Biochemist: The target is a blue (type 1) copper domain-containing protein from Egicoccus halophilus: MLVVLGILAAGTAGCSGTGATDAHVMMSGELRFEPTTMEIPAGGTVTWRNDGQRPHTVTAIDRERDATGAFDSGEIIGTGTFSHTFDTPGTYVYHCEFHGRSEMVGIIEVTP

The starting nanobody, numbered sequentially like the target, is: EVQLQASGGGLVQPGGSLRLSCAASGIILILNDTSWYRQAPGKQREVVATIDVFGDTDYQDSVEGRFTISRDMAKNTVYLQMNSLKPEDTAVYFCNAKGFYNRDIEYWGQGTQVTVSS

Co-folded model of the target and the binder:
Amino acid sequence: MLVVLGILAAGTAGCSGTGATDAHVMMSGELRFEPTTMEIPAGGTVTWRNDGQRPHTVTAIDRERDATGAFDSGEIIGTGTFSHTFDTPGTYVYHCEFHGRSEMVGIIEVTP
Amino acid sequence: EVQLQASGGGLVQPGGSLRLSCAASGIILILNDTSWYRQAPGKQREVVATIDVFGDTDYQDSVEGRFTISRDMAKNTVYLQMNSLKPEDTAVYFCNAKGFYNRDIEYWGQGTQVTVSS
């Protein structure tokens, strides 16, 4: 019984560029998102981490500063985290629901 | 202390182009609604172009299609690209920032002169 093993060369497309984007934002005791602004490609993920000083939220807002529902962490306490993957290009403005009066605001620019 | 600095003005022939820059220290400029104003001799200061925190733009009718406001988040800078310049565009140009949460907070830069003449 003759067994012929065919070698199937799986053509991997030439690897170039980075894989998925994994960006990080600190929510600080100075009531700031750090960095305050960032640019990521579509499909990228941002992870917010609280530094443990104060409770915060990561809440997408519109021009009237109302929650849009695009993303909303709810209350993040302690050293908790929140992650969101941005699939649609655009400008996403967000704030902390507790500290908007302190201008705790950030911007994620998602490129095509 | 907050400072806005407008730059990039100069003398140019009609049909020419200039790019103005507004850089800021002491604030994150792009977290504010940012506008370019101009004031010609003997005229009131008027808004030319605005870019809001969401990146949406608005233009005075007389410059729409010729001027483009834009921003660079990494450089904390707002630009005004001025194309197809006309003698009536001659003015001192100023950048302005208004707070997103408190519209009463307002910052002005020093102006930069733009002169369009043959």

Structural biologist: Every structure and outcome here is a model's prediction rather than a measurement.

Biochemist: In the binder, CDR2's Phe54 rests against target Ile61, Asp62, Arg63 and Val93, while CDR3's Ile105 grazes target Glu103. What are Phe54Gln and Ile105His likely to do to binding?

Structural biologist: Likely diminish it. Gln54 keeps Val93 and hydrogen-bonds to the Ile61 backbone, while His105 stays peripheral. One polar bond probably cannot replace the ring's broad packing.

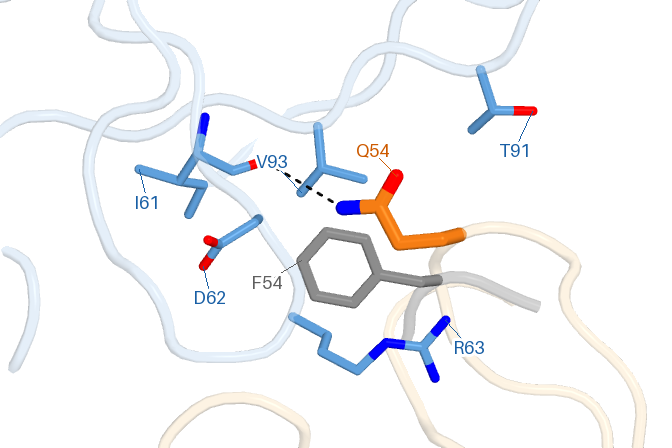
Phe54Gln near target Ile61, Arg63 and Val93, with the old side chain gray, the new one orange and target residues blue. Here and below, any dashes link polar atoms that lie close in one sampled model; the discussion ignores those that don't recur across predictions.

Biochemist: In CDR3, Phe100 contacts target Ile61 and Arg65. Tyr101 lies against target Arg65, Gly100, Glu103 and Val105 and hydrogen-bonds to His95. Would Phe100Tyr with Tyr101Asn be a gain or a loss?

Structural biologist: A predicted loss. Tyr100 trades Ile61 for Val105, and Asn101 reaches only Arg65 and Glu103. I suspect the missing ring at 101, though either edit could contribute.

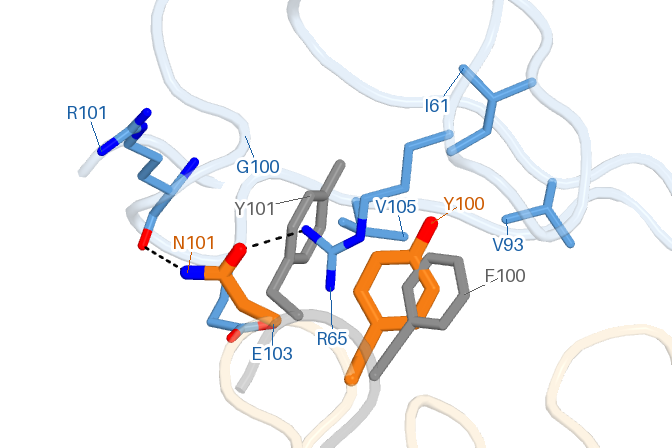
Tyr101Asn and Phe100Tyr beside target Arg65, Glu103 and Val105.

Biochemist: CDR1's Leu29 has no stable contact, and Leu31 sits on target Thr36 and Ile107. With Leu29Ser, Leu31Ile and Tyr101Phe, is the binder stronger or weaker?

Structural biologist: Weaker, by prediction. Ser29 hydrogen-bonds to target Arg32, but binder residues 28, 30 and 31 lose their packing, and Phe101 lacks the hydroxyl for bonding to target His95. A loosened CDR1 may be the cost.

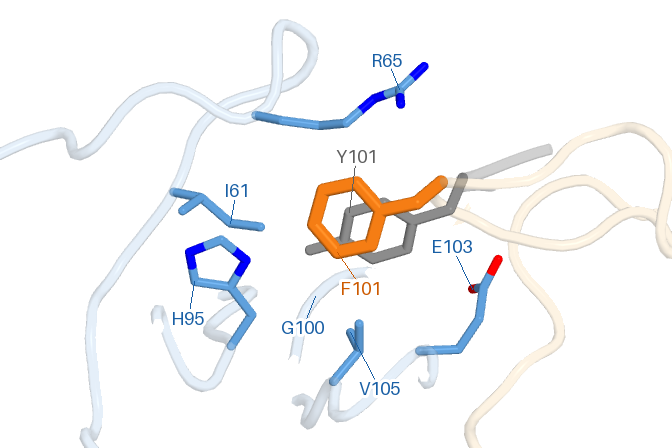
Tyr101Phe among target Arg65, His95 and Val105.

Biochemist: Binder Ile30 touches target Thr37, Val53 covers target Val93 and Ile107, and Asn102 brushes target Glu103. Do Ile30Tyr, Val53Thr and Asn102Ser make a better or worse binder?

Structural biologist: A worse one in the model. The contacts persist, and Tyr30 adds Ile107, so they don't explain it. Possibly threonine's hydroxyl is poorly suited to that hydrophobic patch.

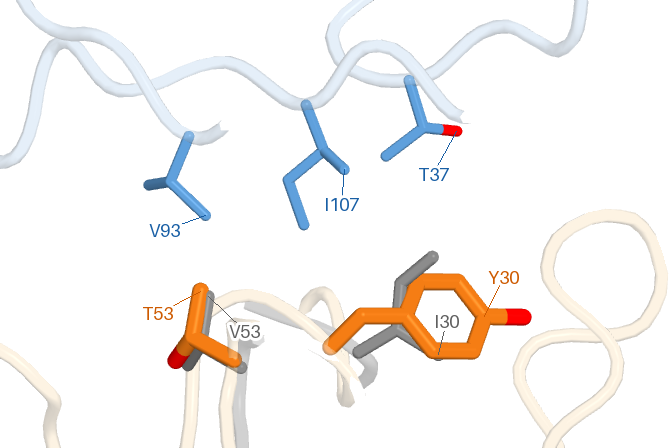
Val53Thr and Ile30Tyr with target Thr37, Val93 and Ile107.

Biochemist: Returning to binder Leu31 on the target's Thr36 and Ile107, and Phe100 on its Ile61 and Arg65, what should Leu31Ala, Phe100Tyr and Asn102Asp do to binding?

Structural biologist: They're expected to diminish it. Tyr100 and Asp102 add hydrogen bonds, but Ala31 hardly reaches its partners. Losing that hydrophobic packing may outweigh the new bonds.

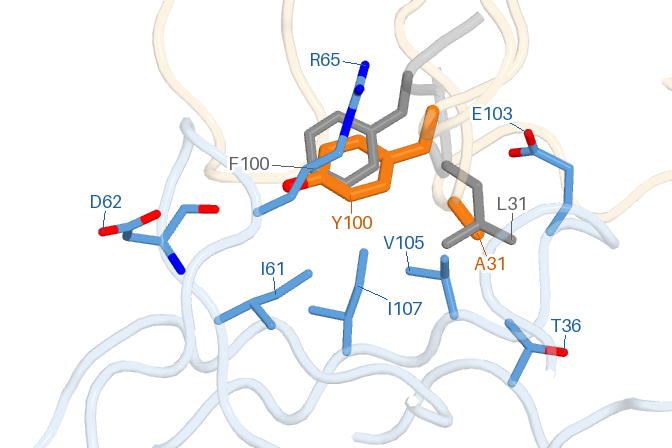
Phe100Tyr and Leu31Ala with target Thr36, Arg65 and Ile107.

Biochemist: Binder Asp56 forms a salt bridge with target Arg63, and Tyr101 bonds to target His95. Would Asp56Val with Tyr101Phe be a gain or a loss?

Structural biologist: Neither, as computed, so the starting design remains the incumbent. Both interactions go, but Phe101 packs against target Ile61, Arg65 and Val105, and framework Arg71 bonds to target Thr91. The bridge and hydroxyl seem dispensable here, or compensated.

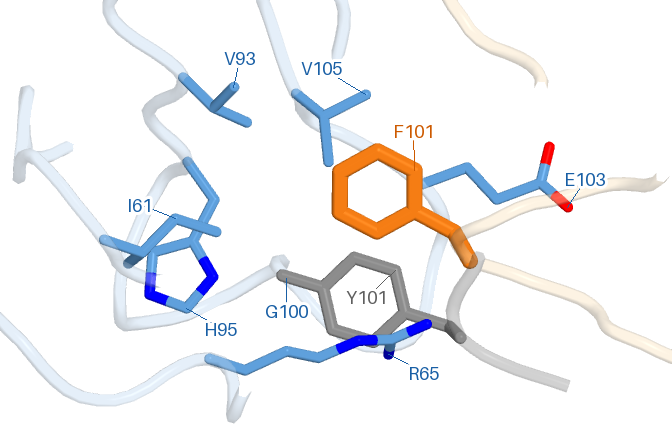
Tyr101Phe near target Ile61, Arg65 and His95.

Biochemist: Now combine Leu31Ile, Tyr101Phe and Asn102Asp, at the positions facing target Ile107, His95 and Glu103, respectively. Stronger or weaker?

Structural biologist: Neither; predicted binding is comparable, and the incumbent stays. Ile31 spans target Thr36, Val105 and Ile107, Phe101 packs broadly, and Asp102 makes a backbone hydrogen bond to Glu103. The weaker Ser29 design shares the first two edits, so their effect apparently depends on their company.

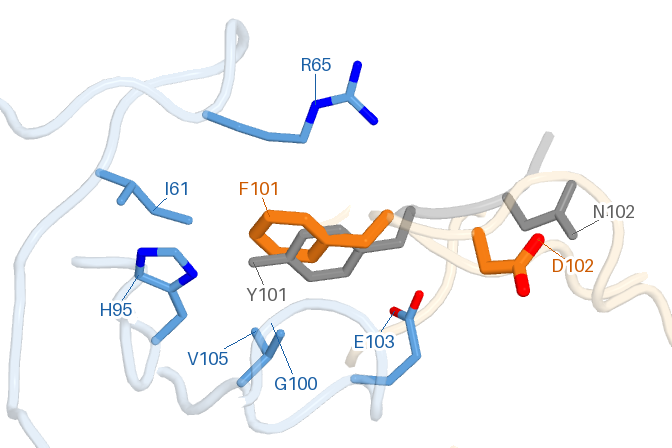
Tyr101Phe and Asn102Asp beside target His95, Glu103 and Val105.

Biochemist: Binder Leu31, Val53 and Phe54 together cover the target's Ile107, Val93 and Ile61. Do Leu31Tyr, Val53Ile and Phe54Thr give a better or worse binder?

Structural biologist: Worse, the model says. Tyr31 shifts from Ile107 to target Val105, Ile53 keeps valine's partners, and Thr54 retains only target Arg63. Removing the ring at 54 is again a plausible cause, though not an isolated one.

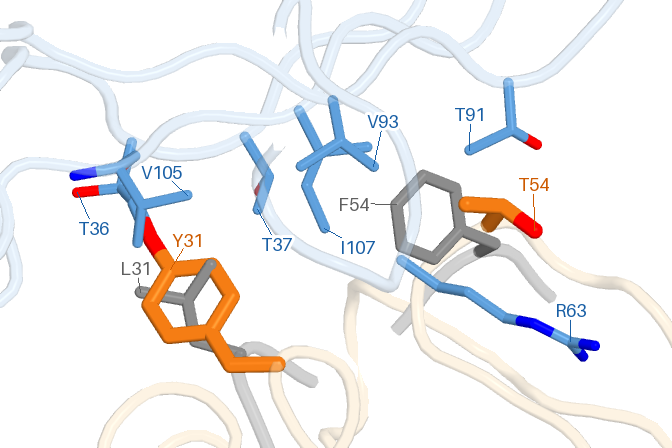
Phe54Thr and Leu31Tyr with target Thr36, Arg63 and Val105.

Biochemist: With binder Leu31 on target Thr36 and Ile107, and Tyr101 spanning target Arg65 and Val105, what are Leu31Trp and Tyr101Leu likely to do?

Structural biologist: Sharply diminish predicted binding. Trp31 adds target Val105 and Gly106, but Leu101 holds only target Glu103 and Val105, losing Arg65, His95 and Gly100. Hydrophobicity alone seems insufficient at 101, where a flat ring reaches more neighbours.

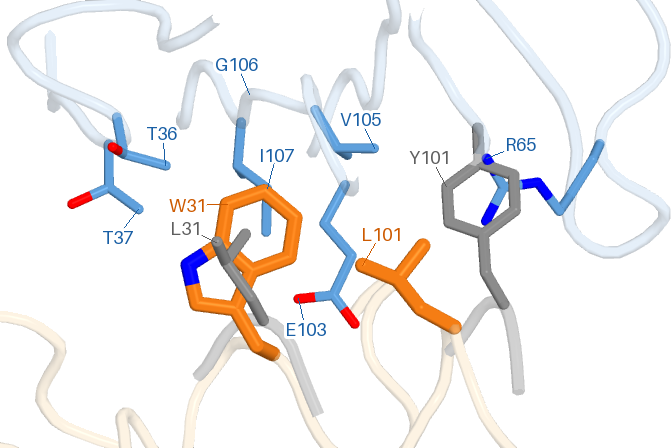
Tyr101Leu and Leu31Trp with target Arg65, Val105 and Ile107.

Biochemist: Binder Ile30, Leu31 and Val53 lie across target Thr36, Thr37, Val93 and Ile107. Would Ile30Leu, Leu31Ile and Val53Pro be a gain or a loss?

Structural biologist: A predicted gain, and all three enter the incumbent. Leu30 makes only faint contact, Ile31 adds target Val105, and Pro53 keeps Val93. Framework Arg71 gains a salt bridge to target Glu109, and Phe100 a backbone hydrogen bond to target Glu103. Proline may stiffen CDR2 and help the binder settle, but no single edit can take the credit.

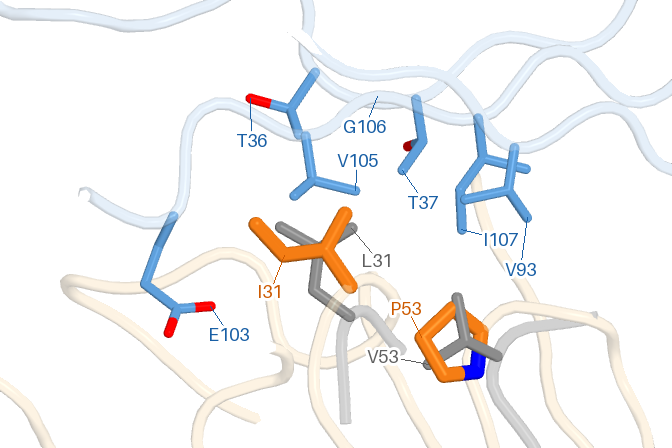
Leu31Ile and Val53Pro against target Val93, Val105 and Ile107.

Biochemist: Binder Ile31 now covers target Thr36, Val105 and Ile107, and Asn102 has a backbone bond to target Glu103. With Ile31Ala and Asn102Asp, stronger or weaker?

Structural biologist: Weaker, as modelled. Asp102 preserves that bond, but Ala31 only skims the surface, and Pro53 loses target Val93. As before, alanine looks too short for this patch.

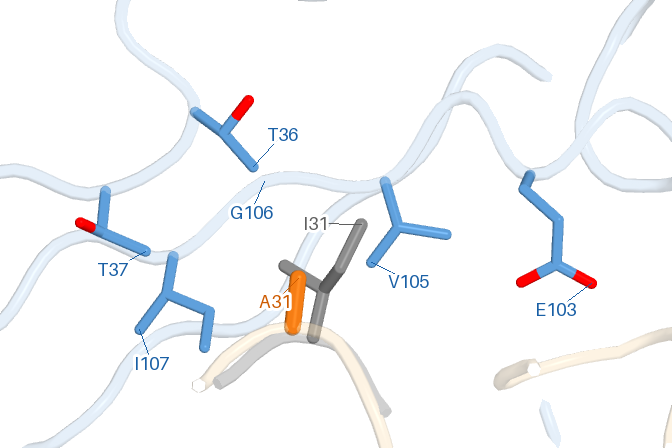
Ile31Ala facing target Thr36, Val105 and Ile107.

Biochemist: Binder Ile28 touches target Thr36, and Phe54 lies along target Ile61 to Arg63. Do Ile28Asp and Phe54Tyr make it better or worse?

Structural biologist: Neither; it's predicted to stay comparable, so they aren't kept. Asp28 bonds to Thr36 and forms a salt bridge with target Arg32, while Tyr54 hydrogen-bonds to the target backbone. These bonds may merely repay the cost of stripping water from polar groups.

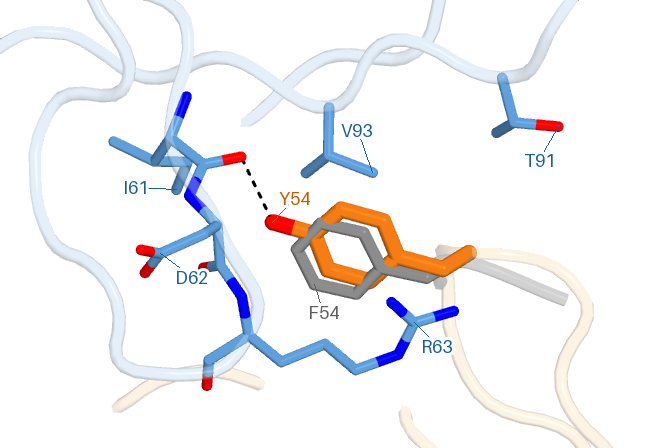
Phe54Tyr alongside target Ile61, Asp62 and Arg63.

Biochemist: Binder Pro53 touches target Val93, and Tyr101 contacts the target's Arg65, His95, Gly100, Arg101 and Val105. What should Pro53Trp and Tyr101Ser do to binding?

Structural biologist: They're expected to diminish it greatly. Trp53 adds target Ile61 and Val105, but Ser101 reaches only target Arg101 and Glu103, and binder Phe100 and Asn102 lose their backbone bonds. The ring at 101 may brace its neighbours, though tryptophan could also displace them.

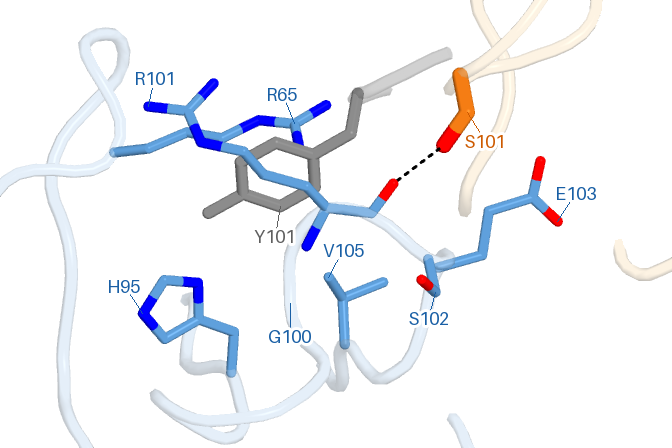
Tyr101Ser among target Arg65, Arg101 and Glu103.

Biochemist: Binder Asp52 makes a salt bridge with target Arg63, while Gly99 scarcely meets target Glu103. Would Asp52Ser with Gly99Arg be a gain or a loss?

Structural biologist: A computed gain, and both carry forward. Ser52 has no lasting contact, but Arg99 lies against Glu103 and forms a salt bridge with it. That pairing probably outweighs the lost one, since binder Asp56 still bridges to Arg63.

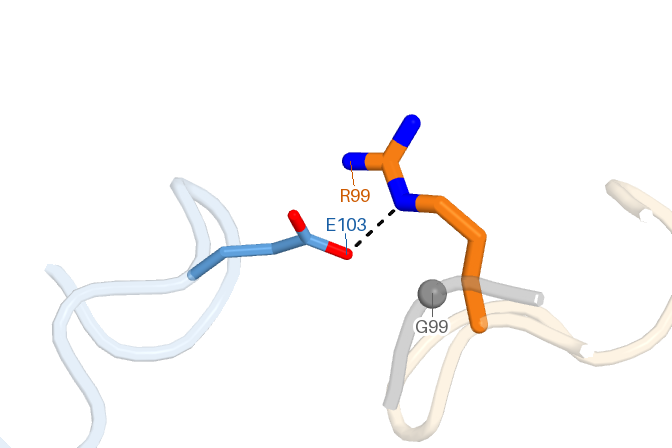
Gly99Arg beside target Glu103.

Biochemist: Binder Phe100 and Tyr101 both rest on target Arg65 and the surface around it. With Phe100Gly and Tyr101Gln, stronger or weaker?

Structural biologist: Far weaker, by prediction. The glycine makes no stable contact, and the glutamine only brushes target Arg65, Arg101 and Glu103. Removing both rings likely strips out the core of CDR3's packing.

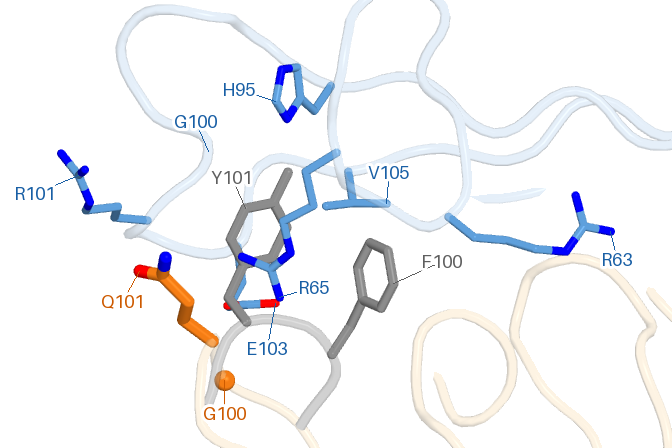
Tyr101Gln and Phe100Gly near target Arg65, His95 and Val105.

Biochemist: Binder Ile28 meets target Thr36, while Phe54 and Asp56 share target Arg63. Do Ile28Leu, Phe54Tyr and Asp56Lys give a better or worse binder?

Structural biologist: A much worse one in the model, which cannot place it reliably, so its contacts are unknown. Tyr54 and Val56 each appear in comparable designs, which makes me suspect repulsion between Lys56 and Arg63.

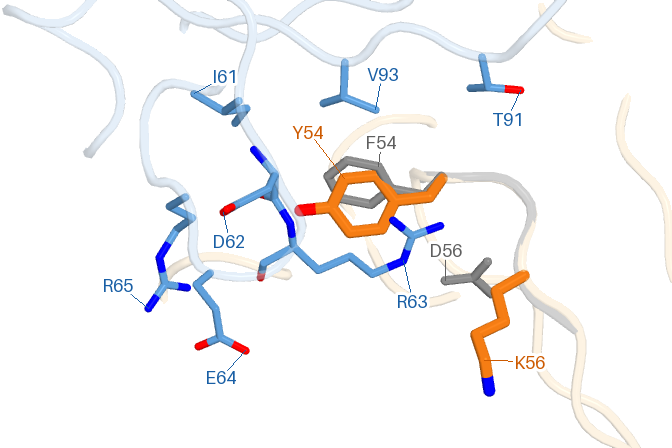
Phe54Tyr and Asp56Lys laid onto the incumbent's pose, near target Asp62, Arg63 and Glu64.

Biochemist: Binder Leu30 grazes target Thr37 and Ile107, Pro53 now just skims the target's Val93 patch, and Arg99 pairs with target Glu103. What are Leu30Ser, Pro53Arg and Arg99Ala likely to do?

Structural biologist: Greatly diminish predicted binding. Ser30 stays marginal, Arg53 puts a charged side chain on hydrophobic Val93, and Ala99 gives up the salt bridge. Framework Arg71 also loses target Glu109, and Met73 its bond to Thr37. Lost pairings and a misplaced charge may both contribute.

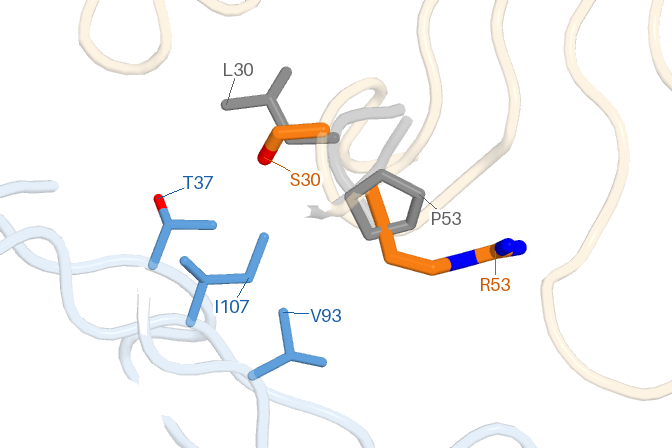
Pro53Arg and Leu30Ser with target Thr37, Val93 and Ile107.

Biochemist: In CDR1, Gly26 has no regular partner, and Ile28 leans on target Thr36. Would Gly26Met with Ile28Gln be a gain or a loss?

Structural biologist: A predicted gain, and both are kept. Met26 makes no lasting contact and Gln28 still rests on Thr36, so the contacts leave the improvement unexplained.

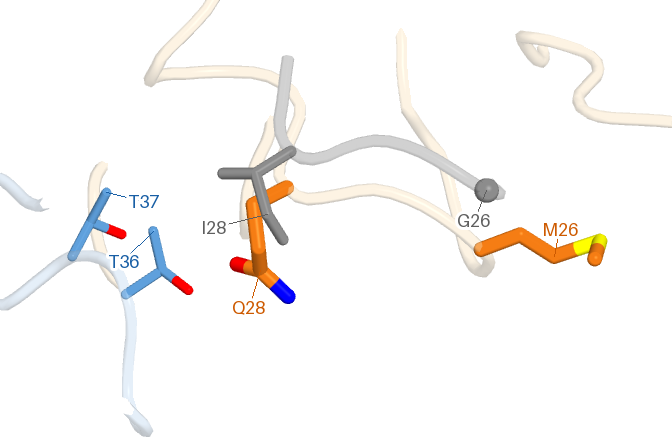
Ile28Gln and Gly26Met near target Thr36 and Thr37.

Biochemist: Which design is best overall?

Structural biologist: The one carrying Gly26Met, Ile28Gln, Ile30Leu, Leu31Ile, Asp52Ser, Val53Pro and Gly99Arg. It has a confidently modelled interface and is predicted to bind far better than the start: EVQLQASGGGLVQPGGSLRLSCAASMIQLLINDTSWYRQAPGKQREVVATISPFGDTDYQDSVEGRFTISRDMAKNTVYLQMNSLKPEDTAVYFCNAKRFYNRDIEYWGQGTQVTVSS

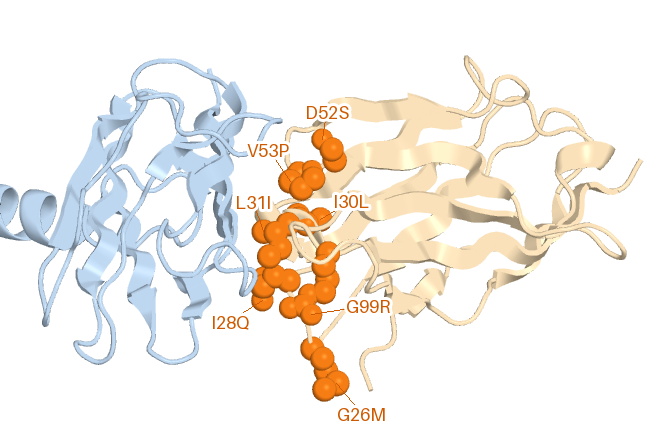
The whole final complex, target pale blue and binder pale orange, with side chains that differ from the start as orange spheres.

Biochemist: So what does this target want from a binder?

Structural biologist: The predictions favor aromatic rings at binder positions 54, 100 and 101, covering the target's strand residues Ile61, Val93 and Val105 and its loop residues Arg63 and Arg65. Tyrosine can serve at 54 and phenylalanine at 101, while no design that replaces Phe100 matches its incumbent. At binder position 31 they favor a branched hydrophobic residue such as isoleucine, against target Thr36, Val105 and Ile107, and at 53 a compact nonpolar one.

Around that core they favor complementary charges: binder Arg99, Arg71 and Asp56 opposite target Glu103, Glu109 and Arg63, respectively. They argue against removing the rings, shrinking 31 to alanine, or placing positive charge at 53 or 56, and extra hydrogen bonds alone promise little. Because every design combines edits, these preferences remain inferences.